Biochemist: The target is a YlxR family protein from Candidatus Stercoripulliclostridium. Its site combines helices rich in lysine and arginine with neighbouring strands and loops, and the binder is an antibody Fv.

Target sequence: MYTPERMCAVCRKRLPKEKLLRIAVNSDGVRVDFSGKLQGRGAYLCKDSACIDKCIKKRMLERILKTEVPSQIYETLQSVRNGQEKAE

Starting binder: VH: QVQLKESGPGLVAPSQSLSITCTVSGFSLTSDNVNWIRQPPGKGLEWLGMIFLAGSTEYNSALKSRLSITKDNSKSQVFLKMNSLQTDDTARYYCARDNDANNAPFGLAYWGQGTLVTVSA VL: DIQMTQTTSSLSASLGDRVTISCRASHDIYNSLNWYQQKPDGTLKLLIYYTDNLQSGVPSRFSGSGSGTDYSLTISNLEQEDVATYFCQQDFDFPETFGGGTKLEIK

Predicted starting complex, target first:
């Protein structure tokens, strides 16, 4: 069975969506969507440390999602990056 | 249509402060970041810093102690202030916006024409 | 800070030629490398973003390549309008930094 692909907003690479992080914005605010099922606009990022690091350093989510992004979202991305490194 | 235009003093004496205004149109300062870049005559480009859509800033560490970038979203204006000018601060000063989000906001896609600032006694 | 080096400061070539301009980073920049054209009147234009993506409205005779610390801009079939100075720039880390530029002349 084929898996839907999505494009990383940082590097423009297309990957199966389970290999990407989703960040969603809806009436509850901006959230990292680990389930892939949160409603609202979304952006996708590679789990690569380079993509996550650039996203954090350059504060790319505000432009991608067209909204203010709480610092806790970037802290969550940093934790995902750190956990990804450990799991490997 | 995205446009940026710099307006500055032209001539400034050493030790004084520089103030340049970047006036933007075709986009909202609440939706995109703006960068400042300078180029001394006959030389290369130097990134000075930027202001993010939410208002936080990043500065070139070599110049950070002398730089301030602020903005007024309602006036569509970004401001560069640089203190303690010296003759080697003579340059063309540019403001520029990041690429569109659907190009994964890479590169400085929109530039002003630049304004020449000469620091001379 | 990440330093960007363009060792060739000027380059002369003929109409119709293919030229390659090199850019080297002091550290890995993970393909976060852009190319700009500055015309003699000082106007700046983004040509290539993220190593090899052609900016909209830029002729397809421009292309980019590279990885790690070594990157290149290639211009095929040179035209008179390509007389300009070409800058590479990394946007991986702050401060964003530019190469010293490569001035291209025809003949």
């Amino acid at each position: 069975m084929y898996t839907p692909e999505r494009m990383c907003a940082v590097c423009r690479k297309r990957l199966p969506k389970e290999k990407l992080l989703r960040i969603a914005v809806n009436s509850d605010g901006v959230r990292v969507d680990f389930s892939g099922k949160l409603q609202g606009r979304g952006a996708y990022l590679c789990k690569d440390s380079a993509c996550i690091d650039k996203c954090i350093k350059k504060r790319m989510l505000e432009r991608i999602l067209k909204t203010e992004v709480p610092s806790q979202i970037y802290e969550t991305l940093q934790s995902v990056r750190n956990g990804q490194e450990k799991a490997e | 249509q995205v446009q940026l235009k710099e307006s500055g003093p032209g001539l400034v004496a050493p030790s004084q402060s520089l103030s340049i205004t970047c006036t933007v149109s075709g986009f909202s300062l609440t939706s995109d970041n703006v960068n400042w870049i300078r180029q001394p005559p006959g030389k290369g480009l130097e990134w000075l810093g930027m202001i993010f859509l939410a208002g936080s800033t990043e500065y070139n560490s070599a110049l950070k102690s002398r730089l301030s970038i602020t903005k007024d979203n309602s006036k569509s204006q970004v401001f560069l202030k640089m203190n303690s000018l010296q003759t080697d601060d003579t340059a063309r000063y540019y403001c520029a916006r990041d690429n569109d989000a659907n190009n994964a906001p890479f590169g400085l896609a929109y530039w002003g024409q630049g304004t020449l600032v000469t620091v001379s006694a | 800070d990440i330093q960007m080096t363009q060792t060739t400061s000027s380059l002369s070539a003929s109409l119709g030629d293919r030229v390659t301009i090199s850019c080297r980073a002091s550290h890995d920049i993970y393909n976060s490398l852009n190319w700009y054209q500055q015309k003699p009147d000082g106007t700046l234009k983004l040509l290539i973003y993220y190593t090899d993506n052609l900016q909209s409205g830029v002729p397809s005779r421009f292309s980019g390549s590279g990885s790690g610390t070594d990157y290149s801009l290639t211009i095929s079939n040179l035209e008179q309008e390509d007389v300009a100075t070409y800058f590479c720039q990394q946007d991986f880390d702050f401060p964003e930094t530019f190469g010293g530029g490569t001035k291209l002349e025809i003949k």

Structural biologist: All the structures and binding outcomes here are computed, and none is measured. Binder residues carry HC or LC for heavy or light chain, while unprefixed residues are the target's. Numbering is sequential along each chain.

Biochemist: Is the binder worse after HC L53Q + A101Y + N103D?

Structural biologist: Yes, it is predicted to bind far worse. In the starting design, HC L53 in CDR-H2 rests against E62 and R63, while HC A101 and HC N103 in CDR-H3 graze R63 and R12, respectively. The mutant has no reliable pose, so lost leucine packing is only a possible cause.

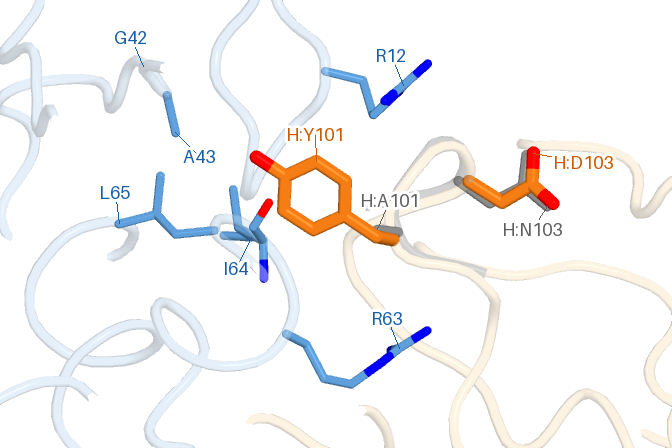
HC A101Y + N103D overlaid on the starting pose near R12, R63 and I64, with old side chains gray, new ones orange and target residues blue. Only one of the repeated predictions is pictured each time, with dashes for its possible hydrogen bonds; the text goes by what most predictions agree on, which may be fewer bonds.

Biochemist: With HC L53I + A104V + LC Y50K, does it hold on any differently?

Structural biologist: Yes, its predicted hold is much weaker. HC A104 originally meets V10 and R12, and LC Y50 in CDR-L2 meets C11. A lysine may be unwelcome so near R12, but the mutant cannot be placed with confidence.

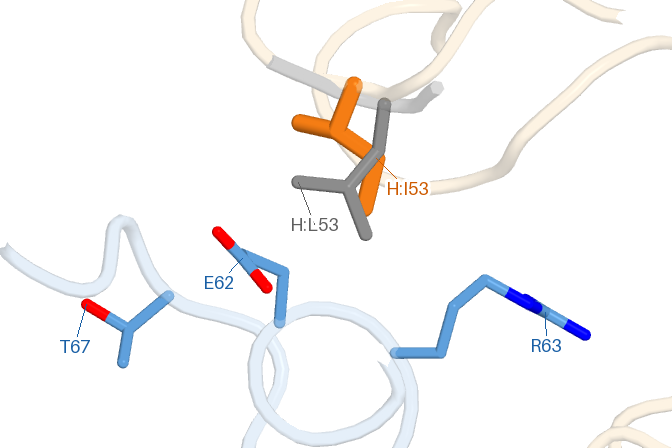
HC L53I beside E62, R63 and T67.

Biochemist: Is HC F106W + LC D91E likely to be harmful?

Structural biologist: Yes, a large loss is predicted. HC F106 in CDR-H3 lies against V10 and K54, and LC D91 in CDR-L3 forms a salt bridge with K54. Both edits keep the chemistry but add size, which suggests crowding, though there is no dependable pose to check.

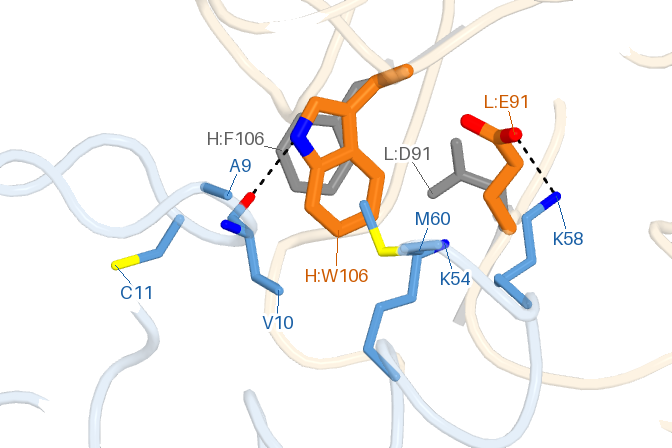
HC F106W + LC D91E near V10, K54 and K58.

Biochemist: Suppose HC N33G + F52V + L53F is introduced. What happens?

Structural biologist: Binding is expected to weaken greatly. HC N33 in CDR-H1 only brushes R63, but HC F52 in CDR-H2 covers K58 and R59. Valine may be too short to replace that ring, and HC F53 too bulky. The mutant's placement is uncertain.

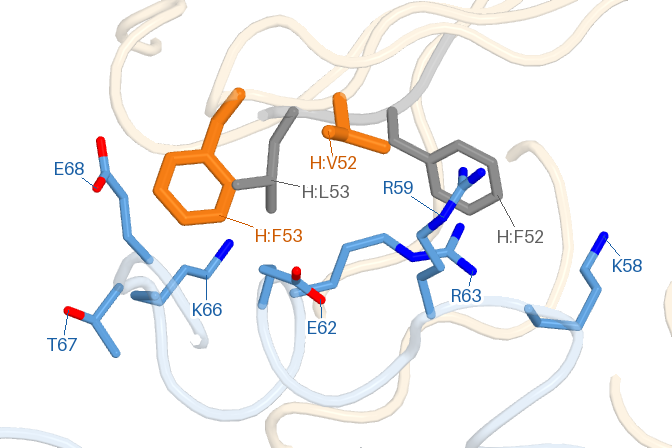
HC F52V + L53F near K58, R59, E62 and R63.

Biochemist: Tell me plainly whether HC F52Q + LC F94D helps or harms.

Structural biologist: It harms predicted binding badly, leaving no trustworthy pose. LC F94 in CDR-L3 normally lies along K57 and K58, so both rings touching K58 are removed. Lysine has a long hydrocarbon stem, which may suit a ring better than these polar replacements.

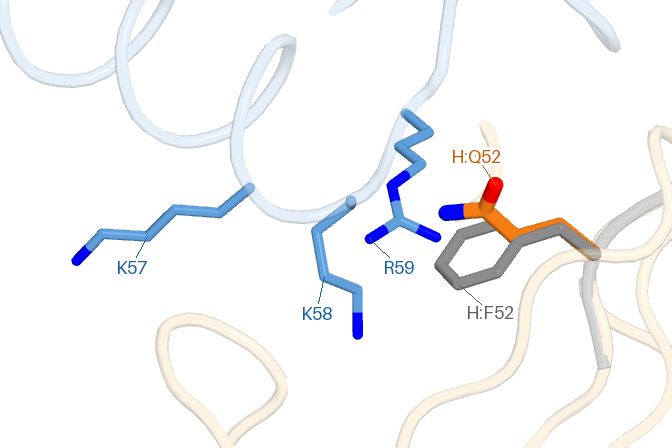
HC F52Q overlaid on the starting pose near K57, K58 and R59.

Biochemist: Is it a worse binder after LC Y50F + F92W?

Structural biologist: No, it is predicted to bind better, and this becomes the parent sequence. LC F50 sheds a hydroxyl, keeps C11 and adds R12. In CDR-L3, LC F92 hardly reaches A50 and K57, whereas the larger tryptophan settles against A50 and K54. Either gain might outweigh the packing lost at HC F52, HC P105 and HC F106.

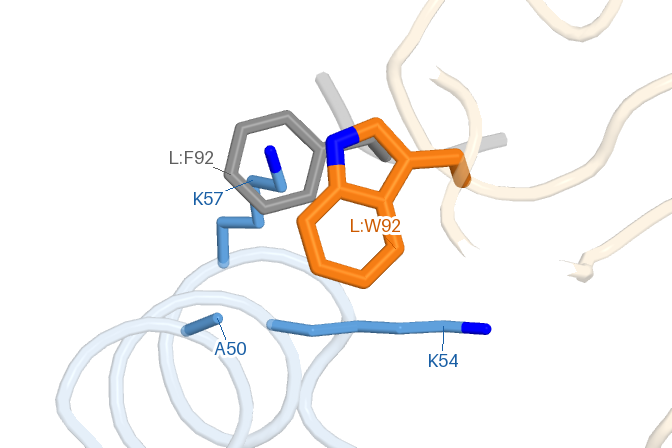
LC F92W beside A50, K54 and K57.

Biochemist: If we swap in HC D32Y + A104H, does the hold change?

Structural biologist: Yes, the modelled hold improves, and both edits join the parent sequence. In CDR-H1, HC D32Y trades salt bridges with R63 and K66 for packing against R63. HC H104 hydrogen-bonds to R12, which the parent's alanine only skims. HC D100 also gains a salt bridge with R63, perhaps compensating for the missing acid.

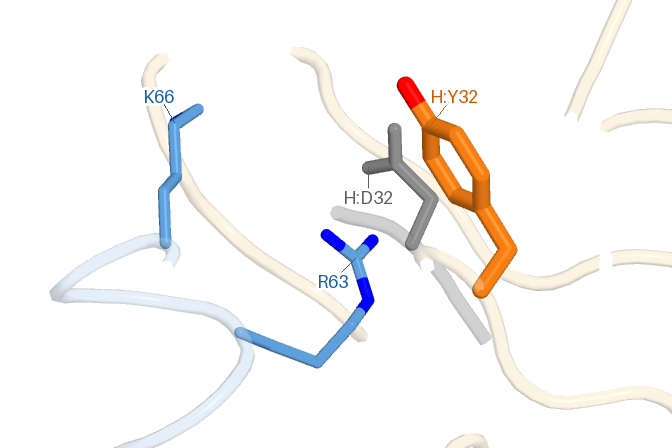
HC D32Y beside R63 and K66.

Biochemist: Is HC F106S + LC F94N likely to hurt?

Structural biologist: Yes, it is predicted to be very harmful. HC F106 now nestles against K54, K58 and M60, while serine scarcely reaches K54. LC N94 replaces ring contacts at K57 and K58 with a hydrogen bond to K58, apparently a poor exchange for so much nonpolar surface.

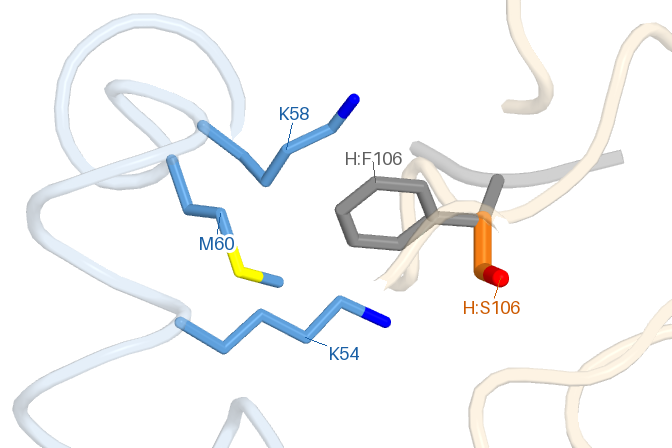
HC F106S beside K54, K58 and M60.

Biochemist: What would happen with HC Y32G + F52Y?

Structural biologist: Predicted binding weakens. HC Y52 keeps the ring's contacts and adds a hydrogen bond to the K58 backbone. However, HC G32 has no side chain to lay against R63, and the HC D100 salt bridge disappears. Those losses may outweigh the new bond.

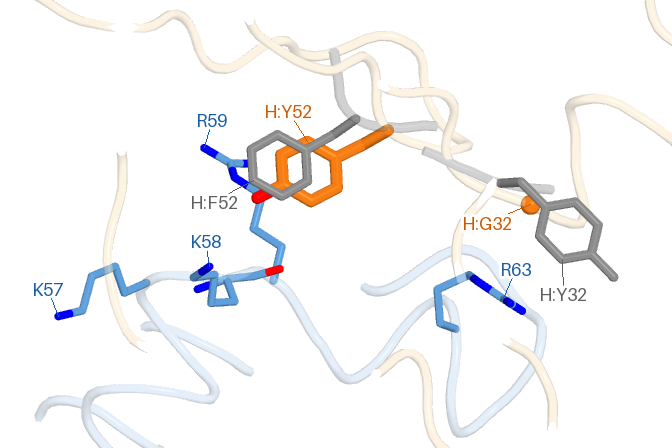
HC Y32G + F52Y near K58, R59 and R63.

Biochemist: Does LC D91K + F94V help or harm?

Structural biologist: It harms severely in the prediction. LC D91 pairs with K54 and makes backbone hydrogen bonds with K54 and K58. Reversing its charge probably repels these lysines, while valine removes the ring beside K57 and K58. No credible pose is available to confirm this.

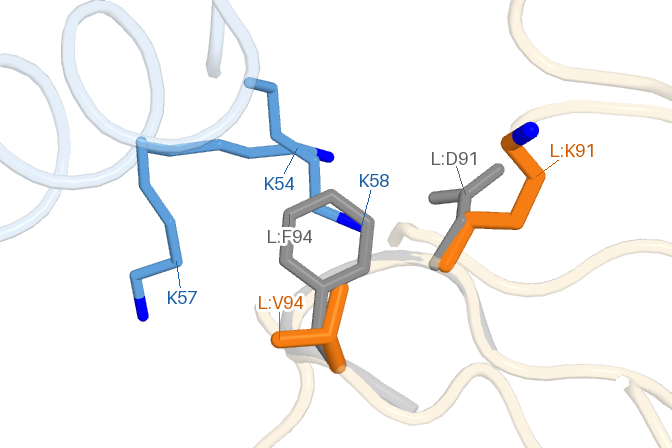
LC D91K + F94V overlaid on the parent pose near K54, K57 and K58.

Biochemist: Is HC S56D + LC W92K worse than the parent sequence?

Structural biologist: Yes, computed binding is far worse, with no settled pose. HC S56 in CDR-H2 only grazes R59, whereas LC W92 covers A50 and K54. Replacing that broad ring with a positive charge beside K54 seems the likelier cause, though neither edit appears alone.

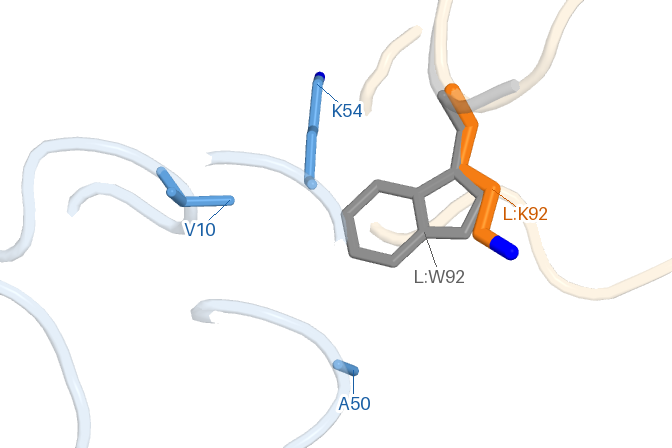
LC W92K overlaid on the parent pose near V10, A50 and K54.

Biochemist: Does HC F52E + D98L + P105E hold on any differently?

Structural biologist: Yes, it is predicted to lose much of its hold. In the parent's CDR-H3, HC D98 forms a salt bridge with R63 and HC P105 presses against it. The mutant's pose is unresolved, but the new acids apparently cannot make up for replacing these residues and the HC F52 ring.

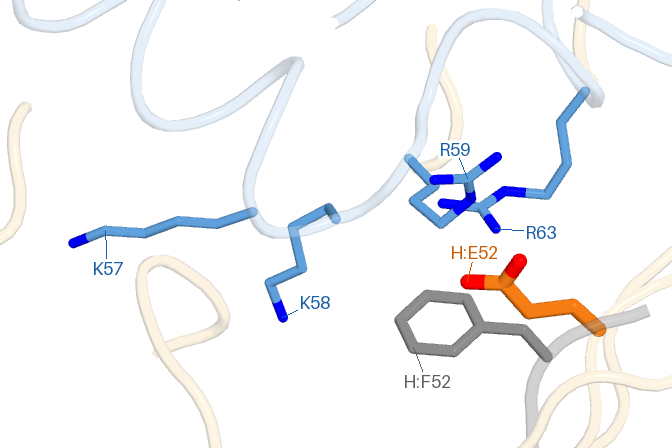
HC F52E near K57, K58, R59 and R63.

Biochemist: Is HC D98T + P105Y + LC D93W likely to be harmful?

Structural biologist: Yes, a steep drop is expected. This removes the acids pairing with R63 and, from CDR-L3, with K57. Lost charge pairing and added bulk are both plausible causes, and without a reliable pose I cannot choose between them.

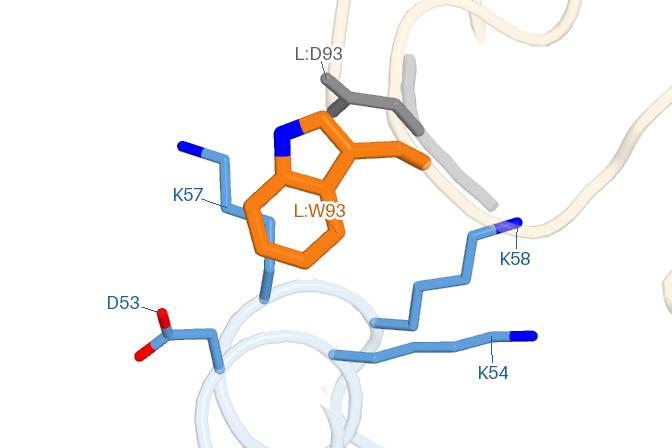
LC D93W near D53, K54, K57 and K58.

Biochemist: Suppose we introduce HC Y32Q + A101L + LC F50L. What then?

Structural biologist: Predicted binding improves, making this the parent sequence. HC Q32 hydrogen-bonds to R63 in place of ring packing. HC L101 just reaches R12, where alanine has no steady contact, and LC L50 retains C11 and R12. CDR-H2 also engages differently: HC L53 gains K66 and T67, and HC A54 makes a backbone hydrogen bond with E62, although HC F52 loses K58. No single edit can take the credit.

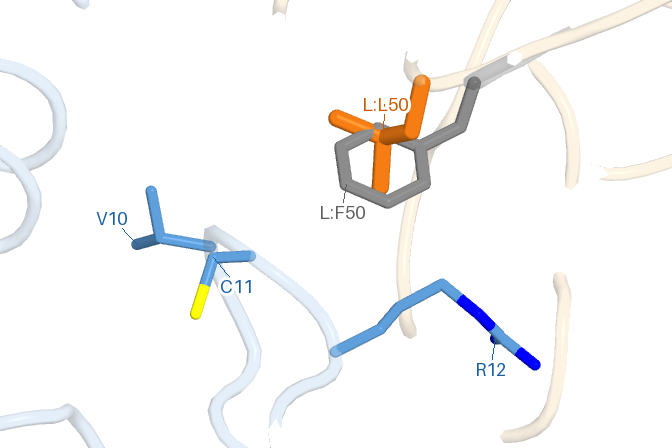
LC F50L beside V10, C11 and R12.

Biochemist: Plainly, does HC D100N + LC D93N help or harm?

Structural biologist: It harms predicted binding. HC D100 in CDR-H3 has salt bridges with R63 and K66, while asparagine offers only a hydrogen bond to R63. LC D93N moves from packing to hydrogen bonding at K57, and the new CDR-H2 contacts vanish. Since both edits roughly preserve shape, the lost charge probably matters.

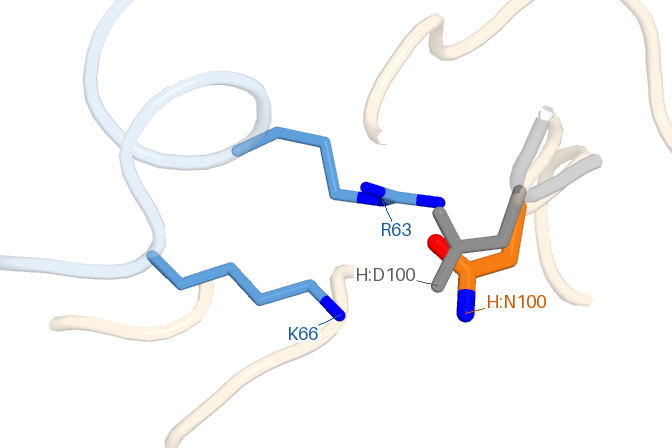
HC D100N beside R63 and K66.

Biochemist: Is binding worse after HC L53I + LC Y30R + F94L?

Structural biologist: Yes, far worse by prediction. HC L53 fits against E62, K66 and T67, LC Y30 in CDR-L1 against A50, and LC F94 against K58. Altered shapes or another positive charge could spoil the fit, but the mutant's pose is too doubtful to tell.

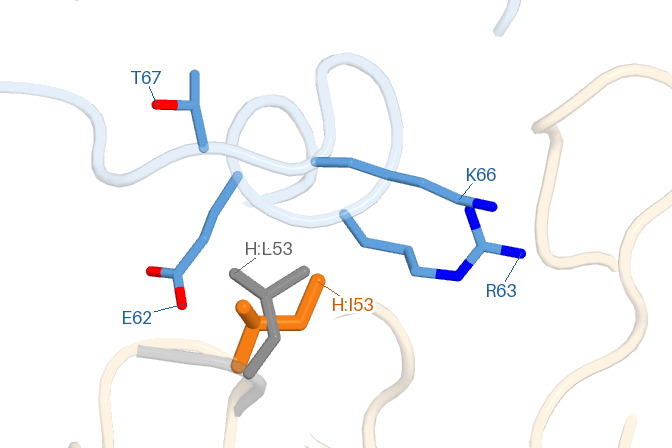
HC L53I overlaid on the parent pose near E62, K66 and T67.

Biochemist: If we swap in HC D98H + LC Y30M + D91L, does the hold differ?

Structural biologist: Yes, the computed hold falls sharply, and no clear pose emerges. The acids serving R63 and K54 both go, along with the ring against A50. I suspect the salt bridges, since leucine and histidine cannot supply that negative charge.

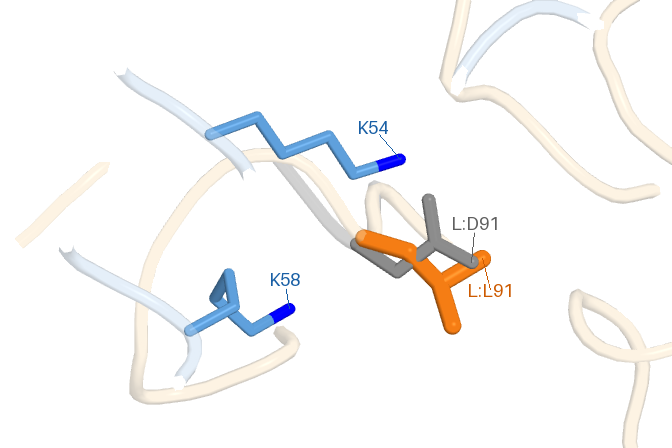
LC D91L overlaid on the parent pose near K54 and K58.

Biochemist: Is HC D98N + LC S32G likely to do harm?

Structural biologist: Yes, the predicted harm is large. Neutral HC N98 loses the salt bridge and hardly meets R63, while LC G32 in CDR-L1 loses serine's hydrogen bond to K54. HC L53 also slips off K66 and T67. A regained salt bridge between LC D93 and K57 apparently cannot compensate.

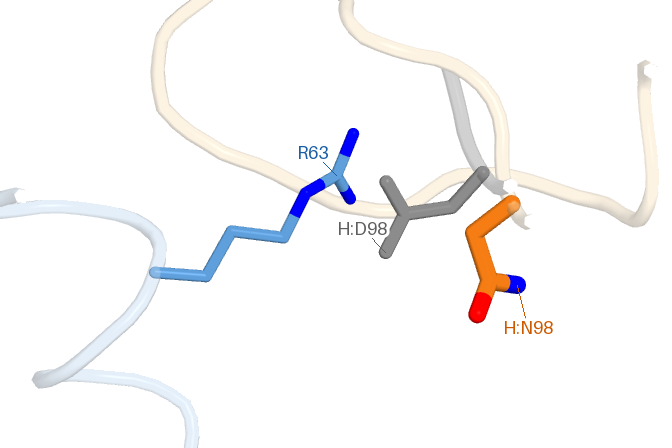
HC D98N beside R63.

Biochemist: Which design is best overall?

Structural biologist: The one carrying HC D32Q + A101L + A104H + LC Y50L + F92W. It is predicted to bind far better than the start, with a confidently modelled interface.

Final binder: VH: QVQLKESGPGLVAPSQSLSITCTVSGFSLTSQNVNWIRQPPGKGLEWLGMIFLAGSTEYNSALKSRLSITKDNSKSQVFLKMNSLQTDDTARYYCARDNDLNNHPFGLAYWGQGTLVTVSA VL: DIQMTQTTSSLSASLGDRVTISCRASHDIYNSLNWYQQKPDGTLKLLIYLTDNLQSGVPSRFSGSGSGTDYSLTISNLEQEDVATYFCQQDWDFPETFGGGTKLEIK

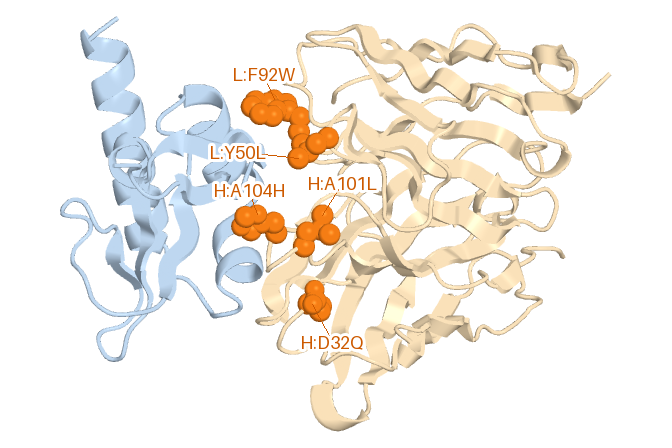
The final complex, with the target pale blue, the binder pale orange and side chains that differ from the start as orange spheres.

Biochemist: What does this target want from a binder?

Structural biologist: The predictions favor acids placed against its basic side chains: HC D98 and HC D100 at R63, LC D91 at K54, LC E96 at K58 and HC E58 at R59. Polar neighbours add hydrogen bonds, HC Q32 to R63 and LC S32 to K54. Not every acid is needed, since HC D32 is replaced in an improved mutant.

They also favor nonpolar packing around those charges, with rings at HC F52, HC F106, LC W92 and LC F94, and leucines at HC L53 and LC L50. They argue against neutralizing the aspartates at HC 98, HC 100 and LC 91, shrinking those rings, or adding lysine or arginine to the light-chain loops facing this positive site. Every mutant combines edits, so the preference at any one position remains an inference.